Scientist: The starting design is a 71-residue minibinder: MSERLKELLAQKAKLNKKRAGFVAKMDKYLIAGEPPNKKVEKKMKAAWKKVAVVMRKIFAQEAIDRAASGQ

Its target is 2-amino-4-hydroxy-6-hydroxymethyldihydropteridine diphosphokinase from Thiotrichales: MPAVFVSIGSNIEPETNFCACLASLEQNFGALRCSTIYRSAAIGFEGEAFLNAVVSFYTELSCTELKAWLKQLEVQQGRVPDQQKFSARTLDLDLLLYADLIHPDQKLPHPDILNYPFVLQPLAELAPAYKHPSLNKSLARLAKEQLKTNTLSDLAAVKLSCAKQWQVSG

Predicted complex (target, then binder):
């Protein structure tokens, strides 16, 4: 069973949507681990800042099947049927890693790992010694290298009581 | 909630507790950056198959209970 890592982001009712997402993932994939949840600054939009975290679990679904399942969960949880002109993100789910698979057409490893502290920092928290498949560097080393850019000043840990049961204790 | 559904939910909870023990052991290898232990992985996979069977029964029973309530 491959270990998989999924990023979760939300900026509309983020406590409710985040915990509903975690519950759905556990119901369908079993025991999972969730990183610290981080608040990142909103980018160019009104609305709340994003809450971001990474989860890991094990699955027998193919990467294609898992991506389709994640997309379906986004649709079921993520959109009000009568969408207003503001495109808020109730739920964003991205498959970051599917074991050590390298599949550029399916964005594996996902490019957001290297591009955003709100992805890399929580990912490294869950699996610090795990090697990025393309770079053959540990996630902890990549996260440490990212600190040299001073981008972490916009990233703040938050506590969601409803998520505690899935979080890595710290 | 019907008595059948209560029994199925209890079965799922018991199986999930056992599976979570194997997942926690697998996570130690993942965190350490080591290859997964194949014996633990086999047990985790077998435990998941049992949970998946009960989950299908739960889905079916929830539909029966909803139809019986007229809602």
């Amino acid at each position: 069973m491959p270990a998989v890592f999924v990023s979760i982001g939300s900026n509309i009712e983020p406590e409710t949507n985040f915990c509903a997402c975690l519950a759905s993932l556990e119901q369908n994939f079993g025991a999972l681990r969730c990183s610290t949840i981080y608040r990142s600054a909103a980018i160019g939009f009104e609305g709340e800042a994003f809450l971001n975290a990474v989860v890991s679990f094990y699955t027998e679904l193919s990467c294609t099947e898992l991506k389709a399942w994640l997309k379906q969960l986004e649709v079921q949880q993520g959109r009000v049927p009568d969408q207003q002109k503001f495109s808020a993100r109730t739920l964003d789910l991205d498959l970051l890693l599917y074991a050590d698979l390298i599949h550029p057409d399916q964005k594996l490893p996902h490019p957001d790992i290297l591009n955003y502290p709100f992805v890399l920092q929580p990912l490294a928290e869950l699996a610090p010694a795990y090697k990025h498949p393309s770079l053959n560097k540990s996630l902890a080393r990549l996260a440490k290298e990212q600190l040299k850019t001073n981008t972490l000043s916009d990233l703040a840990a938050v506590k969601l009581s409803c998520a505690k049961q899935w979080q890595v204790s710290g | 909630m019907s008595e059948r559904l209560k029994e199925l939910l209890a079965q799922k909870a018991k199986l999930n507790k056992k599976r979570a023990g194997f997942v926690a052991k697998m996570d130690k290898y993942l965190i350490a950056g080591e290859p997964p232990n194949k014996k633990v992985e086999k047990k985790m996979k077998a435990a998941w198959k049992k949970v998946a069977v009960v989950m299908r029964k739960i889905f079916a029973q929830e539909a029966i209970d909803r139809a019986a309530s007229g809602q």

How does the binder sit?

Colleague: Its first helix lies across the target's A31, R33 and Y58, reaching A3, F5 and Y130. Its second covers the target's M1, F29 and E60. All structures and binding changes here are computed, not measured.

Scientist: Binder M44 rests against target M1 and Y58, while binder K49 has no lasting contact. Could M to V at position 44, with K to Y at position 49, boost predicted binding?

Colleague: No, predicted binding falls sharply. No reliable pose emerges, and neither substitution can be blamed alone.

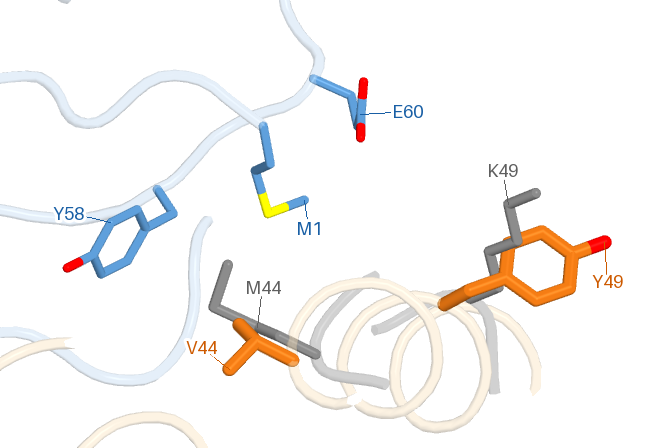
M to V at position 44 and K to Y at position 49, with old side chains gray, new ones orange, and target M1, Y58 and E60 blue. Throughout, dashed lines are the polar contacts of just the one model drawn; the text counts only contacts that most of the models share.

Scientist: Binder E41 hydrogen-bonds to target M1's backbone. Does E to L at position 41 lose predicted affinity?

Colleague: No, it is predicted to gain greatly and becomes the incumbent. Leucine lies against target M1, probably suiting that nonpolar side chain, and the first helix gains hydrogen bonds to target Q27 and N28.

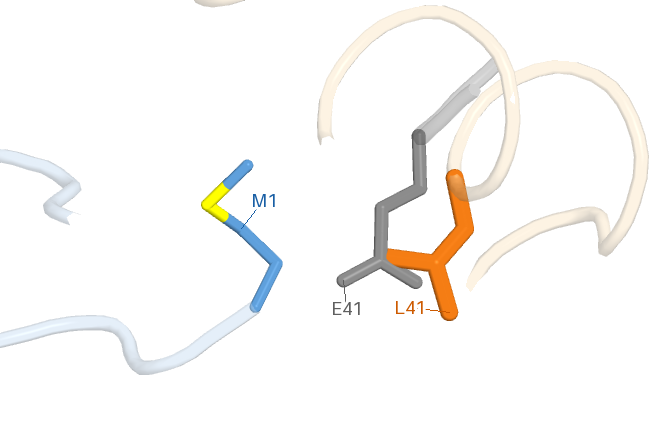
E to L at position 41, with target M1.

Scientist: Binder R19 hydrogen-bonds to the target backbone at N28 and F29; binder K45 touches target M1 and E60. Does R to Y at position 19, with K to R at position 45, strengthen the modelled hold?

Colleague: Yes, modelled binding strengthens, and both carry forward. Tyrosine covers target M1, G30 and A31, while arginine forms a salt bridge with target E60. Either ring packing or charge pairing could be responsible.

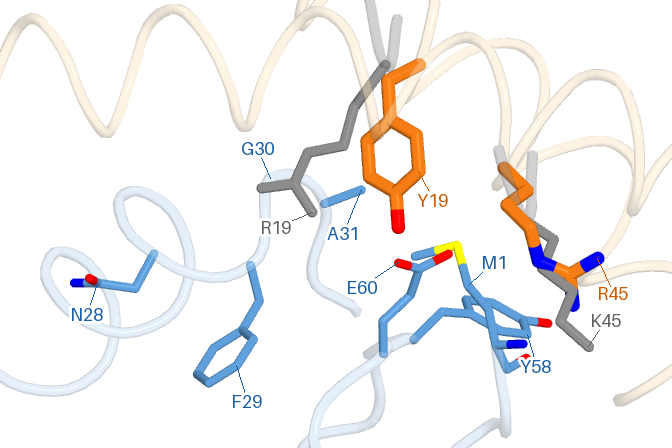
R to Y at position 19 and K to R at position 45, with target M1, G30, A31 and E60.

Scientist: Binder R45 makes that bridge, and binder M26 touches target Y58. Should M to Y at position 26, with R to W at position 45, outperform the incumbent?

Colleague: No, it is predicted to underperform badly. Both rings keep the old neighbours, but the bridge disappears and binder L30 leaves target A3 and F5, suggesting that added bulk shifts the fit.

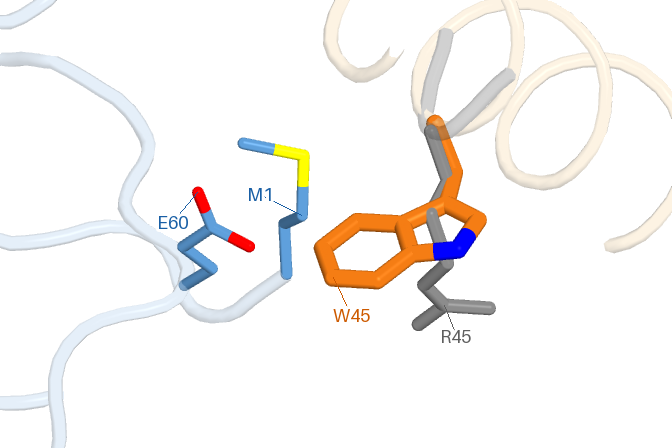
R to W at position 45, with target M1 and E60.

Scientist: Binder N16 hydrogen-bonds to target G30's backbone, which binder Y19 also covers. Should I expect N to R at position 16, with Y to W at position 19, to change binding?

Colleague: Expect a large change for the worse. Arginine pairs with target E26 and tryptophan adds target F29, but binder D27 loses its salt bridge to target R33. Local gains may come at a cost further along the helix.

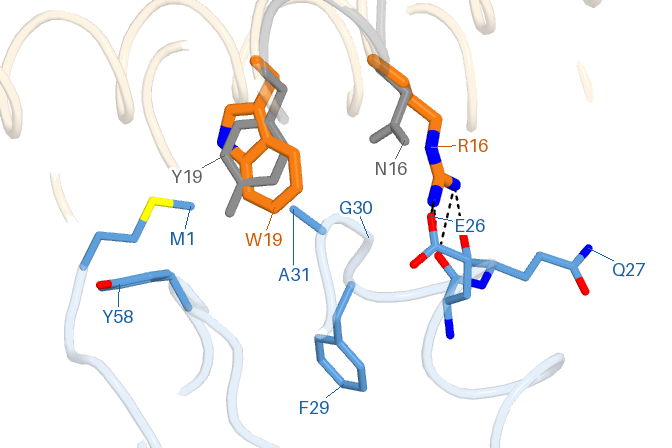
N to R at position 16 and Y to W at position 19, with target E26, Q27, F29 and G30.

Scientist: Binder A32 only grazes target A129. Could A to G at position 32 boost predicted affinity?

Colleague: No, predicted affinity drops. The unchanged contact doesn't explain it; perhaps glycine destabilizes the helix.

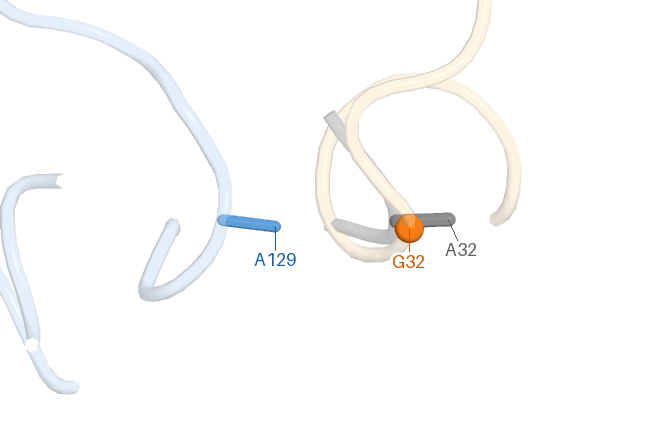
A to G at position 32, with target A129.

Scientist: Binder I31 meets target R33; binder W48 spans target M1, F29 and E60. Does I to F at position 31, with W to D at position 48, lose computed affinity?

Colleague: Yes, computed affinity falls steeply, leaving no dependable pose. Aspartate near the target's acidic E60 may be unfavorable, though phenylalanine could contribute.

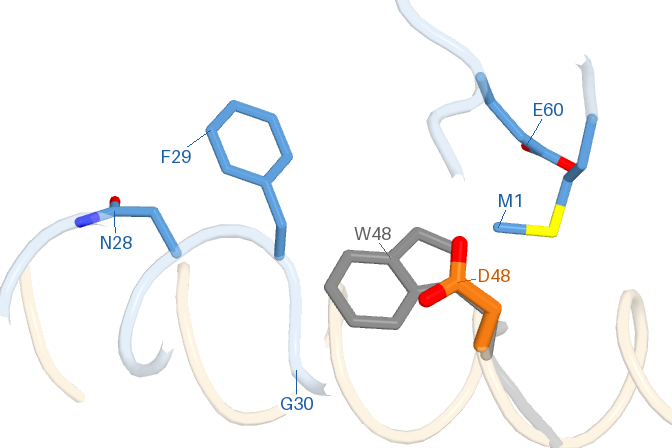
W to D at position 48, overlaid on the earlier pose, with target M1, F29 and E60.

Scientist: G33, in the binder's loop, brushes target A129 and Y130. Does G to I at position 33 tighten the modelled grip?

Colleague: No, modelled binding gets much weaker. Isoleucine only skims target A129, and contacts with target G30 and A3 are lost elsewhere. The turn may need glycine's backbone freedom.

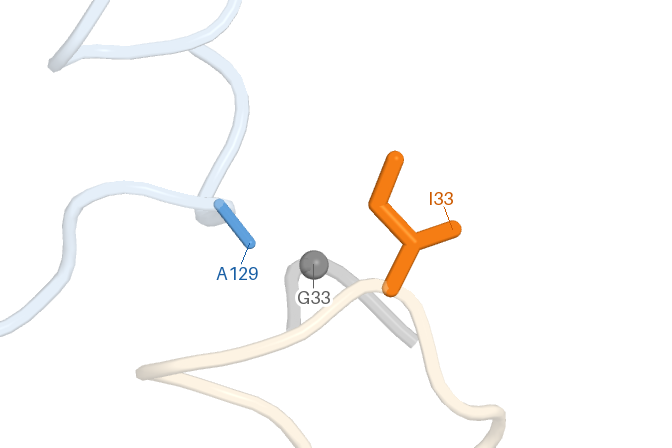
G to I at position 33, with target A129 and the old binder overlaid on the new pose.

Scientist: Binder R45 touches target M1 and pairs with target E60. Should the mutant with R to F at position 45 beat the incumbent?

Colleague: No, its predicted binding is far poorer. Phenylalanine still meets target M1 but, like tryptophan, cannot form the salt bridge, so charge probably matters here.

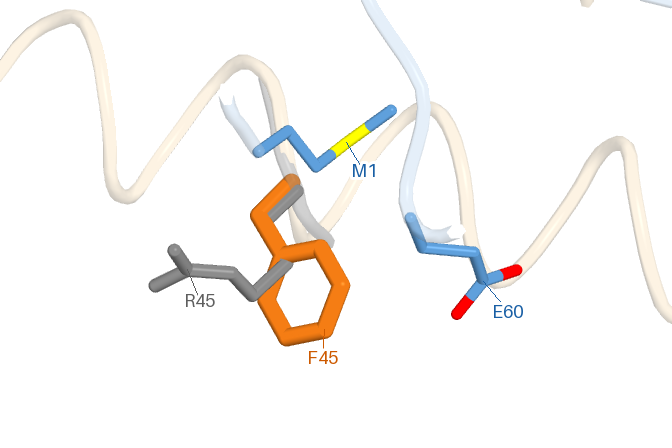
R to F at position 45, with target M1 and E60.

Scientist: Binder D27 pairs with target R33 and hydrogen-bonds to target Y58; binder M44 touches target M1 and Y58. Should I expect D to L at position 27, with M to F at position 44, to leave binding intact?

Colleague: No, expect it to worsen greatly. The pose is uncertain, but leucine cannot make those polar contacts, and phenylalanine might crowd its neighbours.

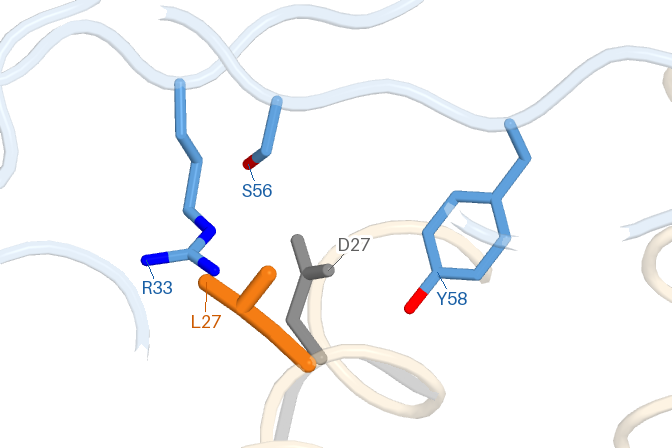
D to L at position 27, overlaid on the earlier pose, with target R33, S56 and Y58.

Scientist: Binder K12 hydrogen-bonds to target Q27's backbone. Could K to L at position 12, with M to V at position 44, beside target M1 and Y58, boost predicted binding?

Colleague: No, a large reduction is predicted. Leucine finds no stable partner, while valine loses target Y58 and scarcely reaches M1. Valine may be too short, although neither mutant containing it isolates its effect.

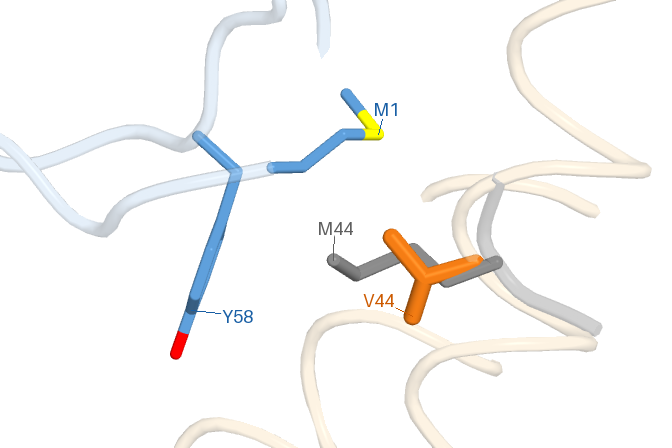
M to V at position 44, with target M1 and Y58.

Scientist: Does G to L at position 33, where glycine skims target A129 and Y130, cost predicted affinity?

Colleague: Yes, the predicted loss is large. Leucine settles against target A129 and K131, but binder L30 leaves target F5 and the bridge to target E60 breaks. As with isoleucine, the loop may be strained.

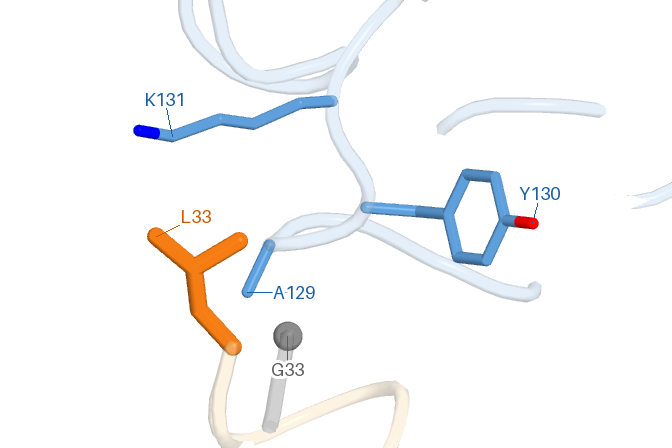
G to L at position 33, with target A129, Y130 and K131.

Scientist: Binder W48 lies across target M1, F29 and E60. Does W to Q at position 48 strengthen the computed hold?

Colleague: No, computed binding weakens greatly. Of those partners, glutamine keeps only M1, suggesting that this patch needs a broad ring.

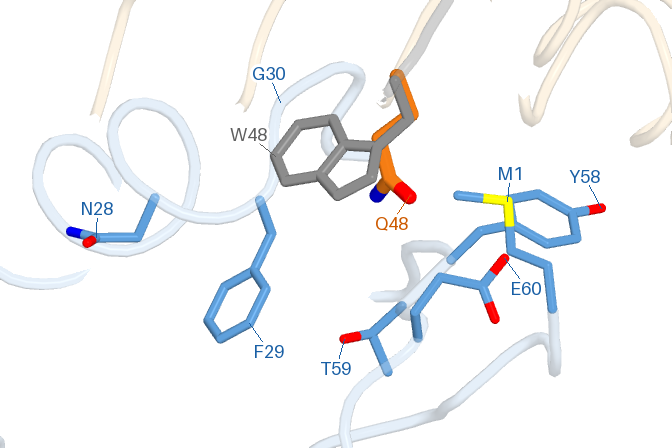
W to Q at position 48, with target M1, F29 and E60.

Scientist: Binder I31 leans on target R33. Should I to V at position 31 outperform the incumbent?

Colleague: No, they are predicted to perform alike, so the incumbent stays. Valine touches target P128 instead, apparently an even trade.

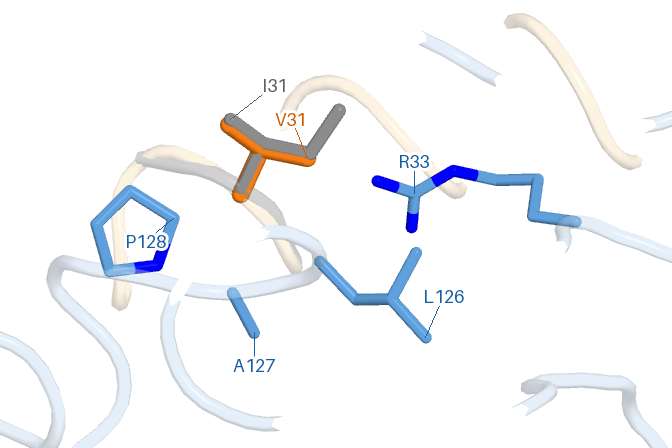
I to V at position 31, with target R33 and P128.

Scientist: Binder L30 nestles among target A3, F5 and Y130, and binder R45 pairs with target E60. Should I expect L to Y at position 30, with R to K at position 45, to change binding?

Colleague: Expect a change for the worse. Tyrosine adds target A127 and backbone hydrogen bonds to target A129 and Y130, but lysine misses the salt bridge and binder N16 leaves target G30. The losses may outweigh the gains, though the two substitutions' effects cannot be separated.

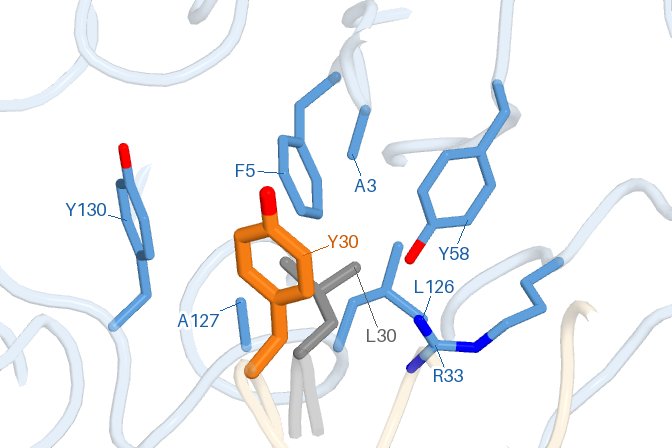
L to Y at position 30, with target A3, F5, A127 and Y130.

Scientist: Which design comes out best?

Colleague: The one with E to L at position 41, R to Y at position 19 and K to R at position 45, predicted to bind far better than the start: MSERLKELLAQKAKLNKKYAGFVAKMDKYLIAGEPPNKKVLKKMRAAWKKVAVVMRKIFAQEAIDRAASGQ

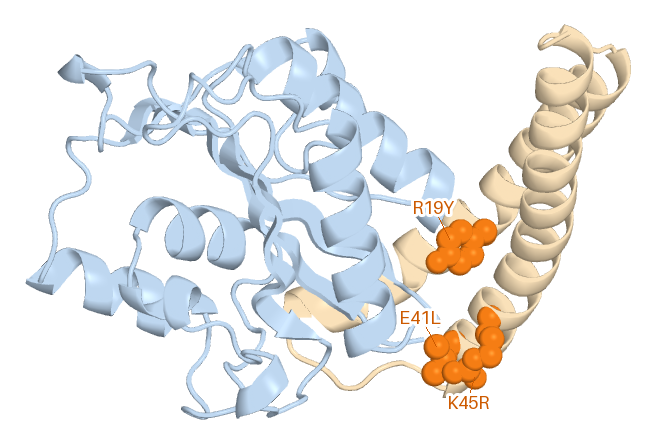
The final complex, with the target pale blue, the binder pale orange and changed side chains as orange spheres.

Scientist: So what does this target want?

Colleague: Around target M1, the predictions favor broad or long nonpolar surfaces: binder W48 most clearly, and probably Y19 and M44. They prefer leucine to glutamate at position 41, although its direct contact is absent from the final model. They also favor complementary charges, with binder R45 facing target E60 and, less certainly, binder D27 facing target R33. Nonpolar binder V23, M26 and L30 supply first-helix packing, and position 31 accepts isoleucine or valine.

They disfavor aromatic rings at position 45, smaller polar residues at 48, glycine at 32 and bulky replacements for the binder's G33.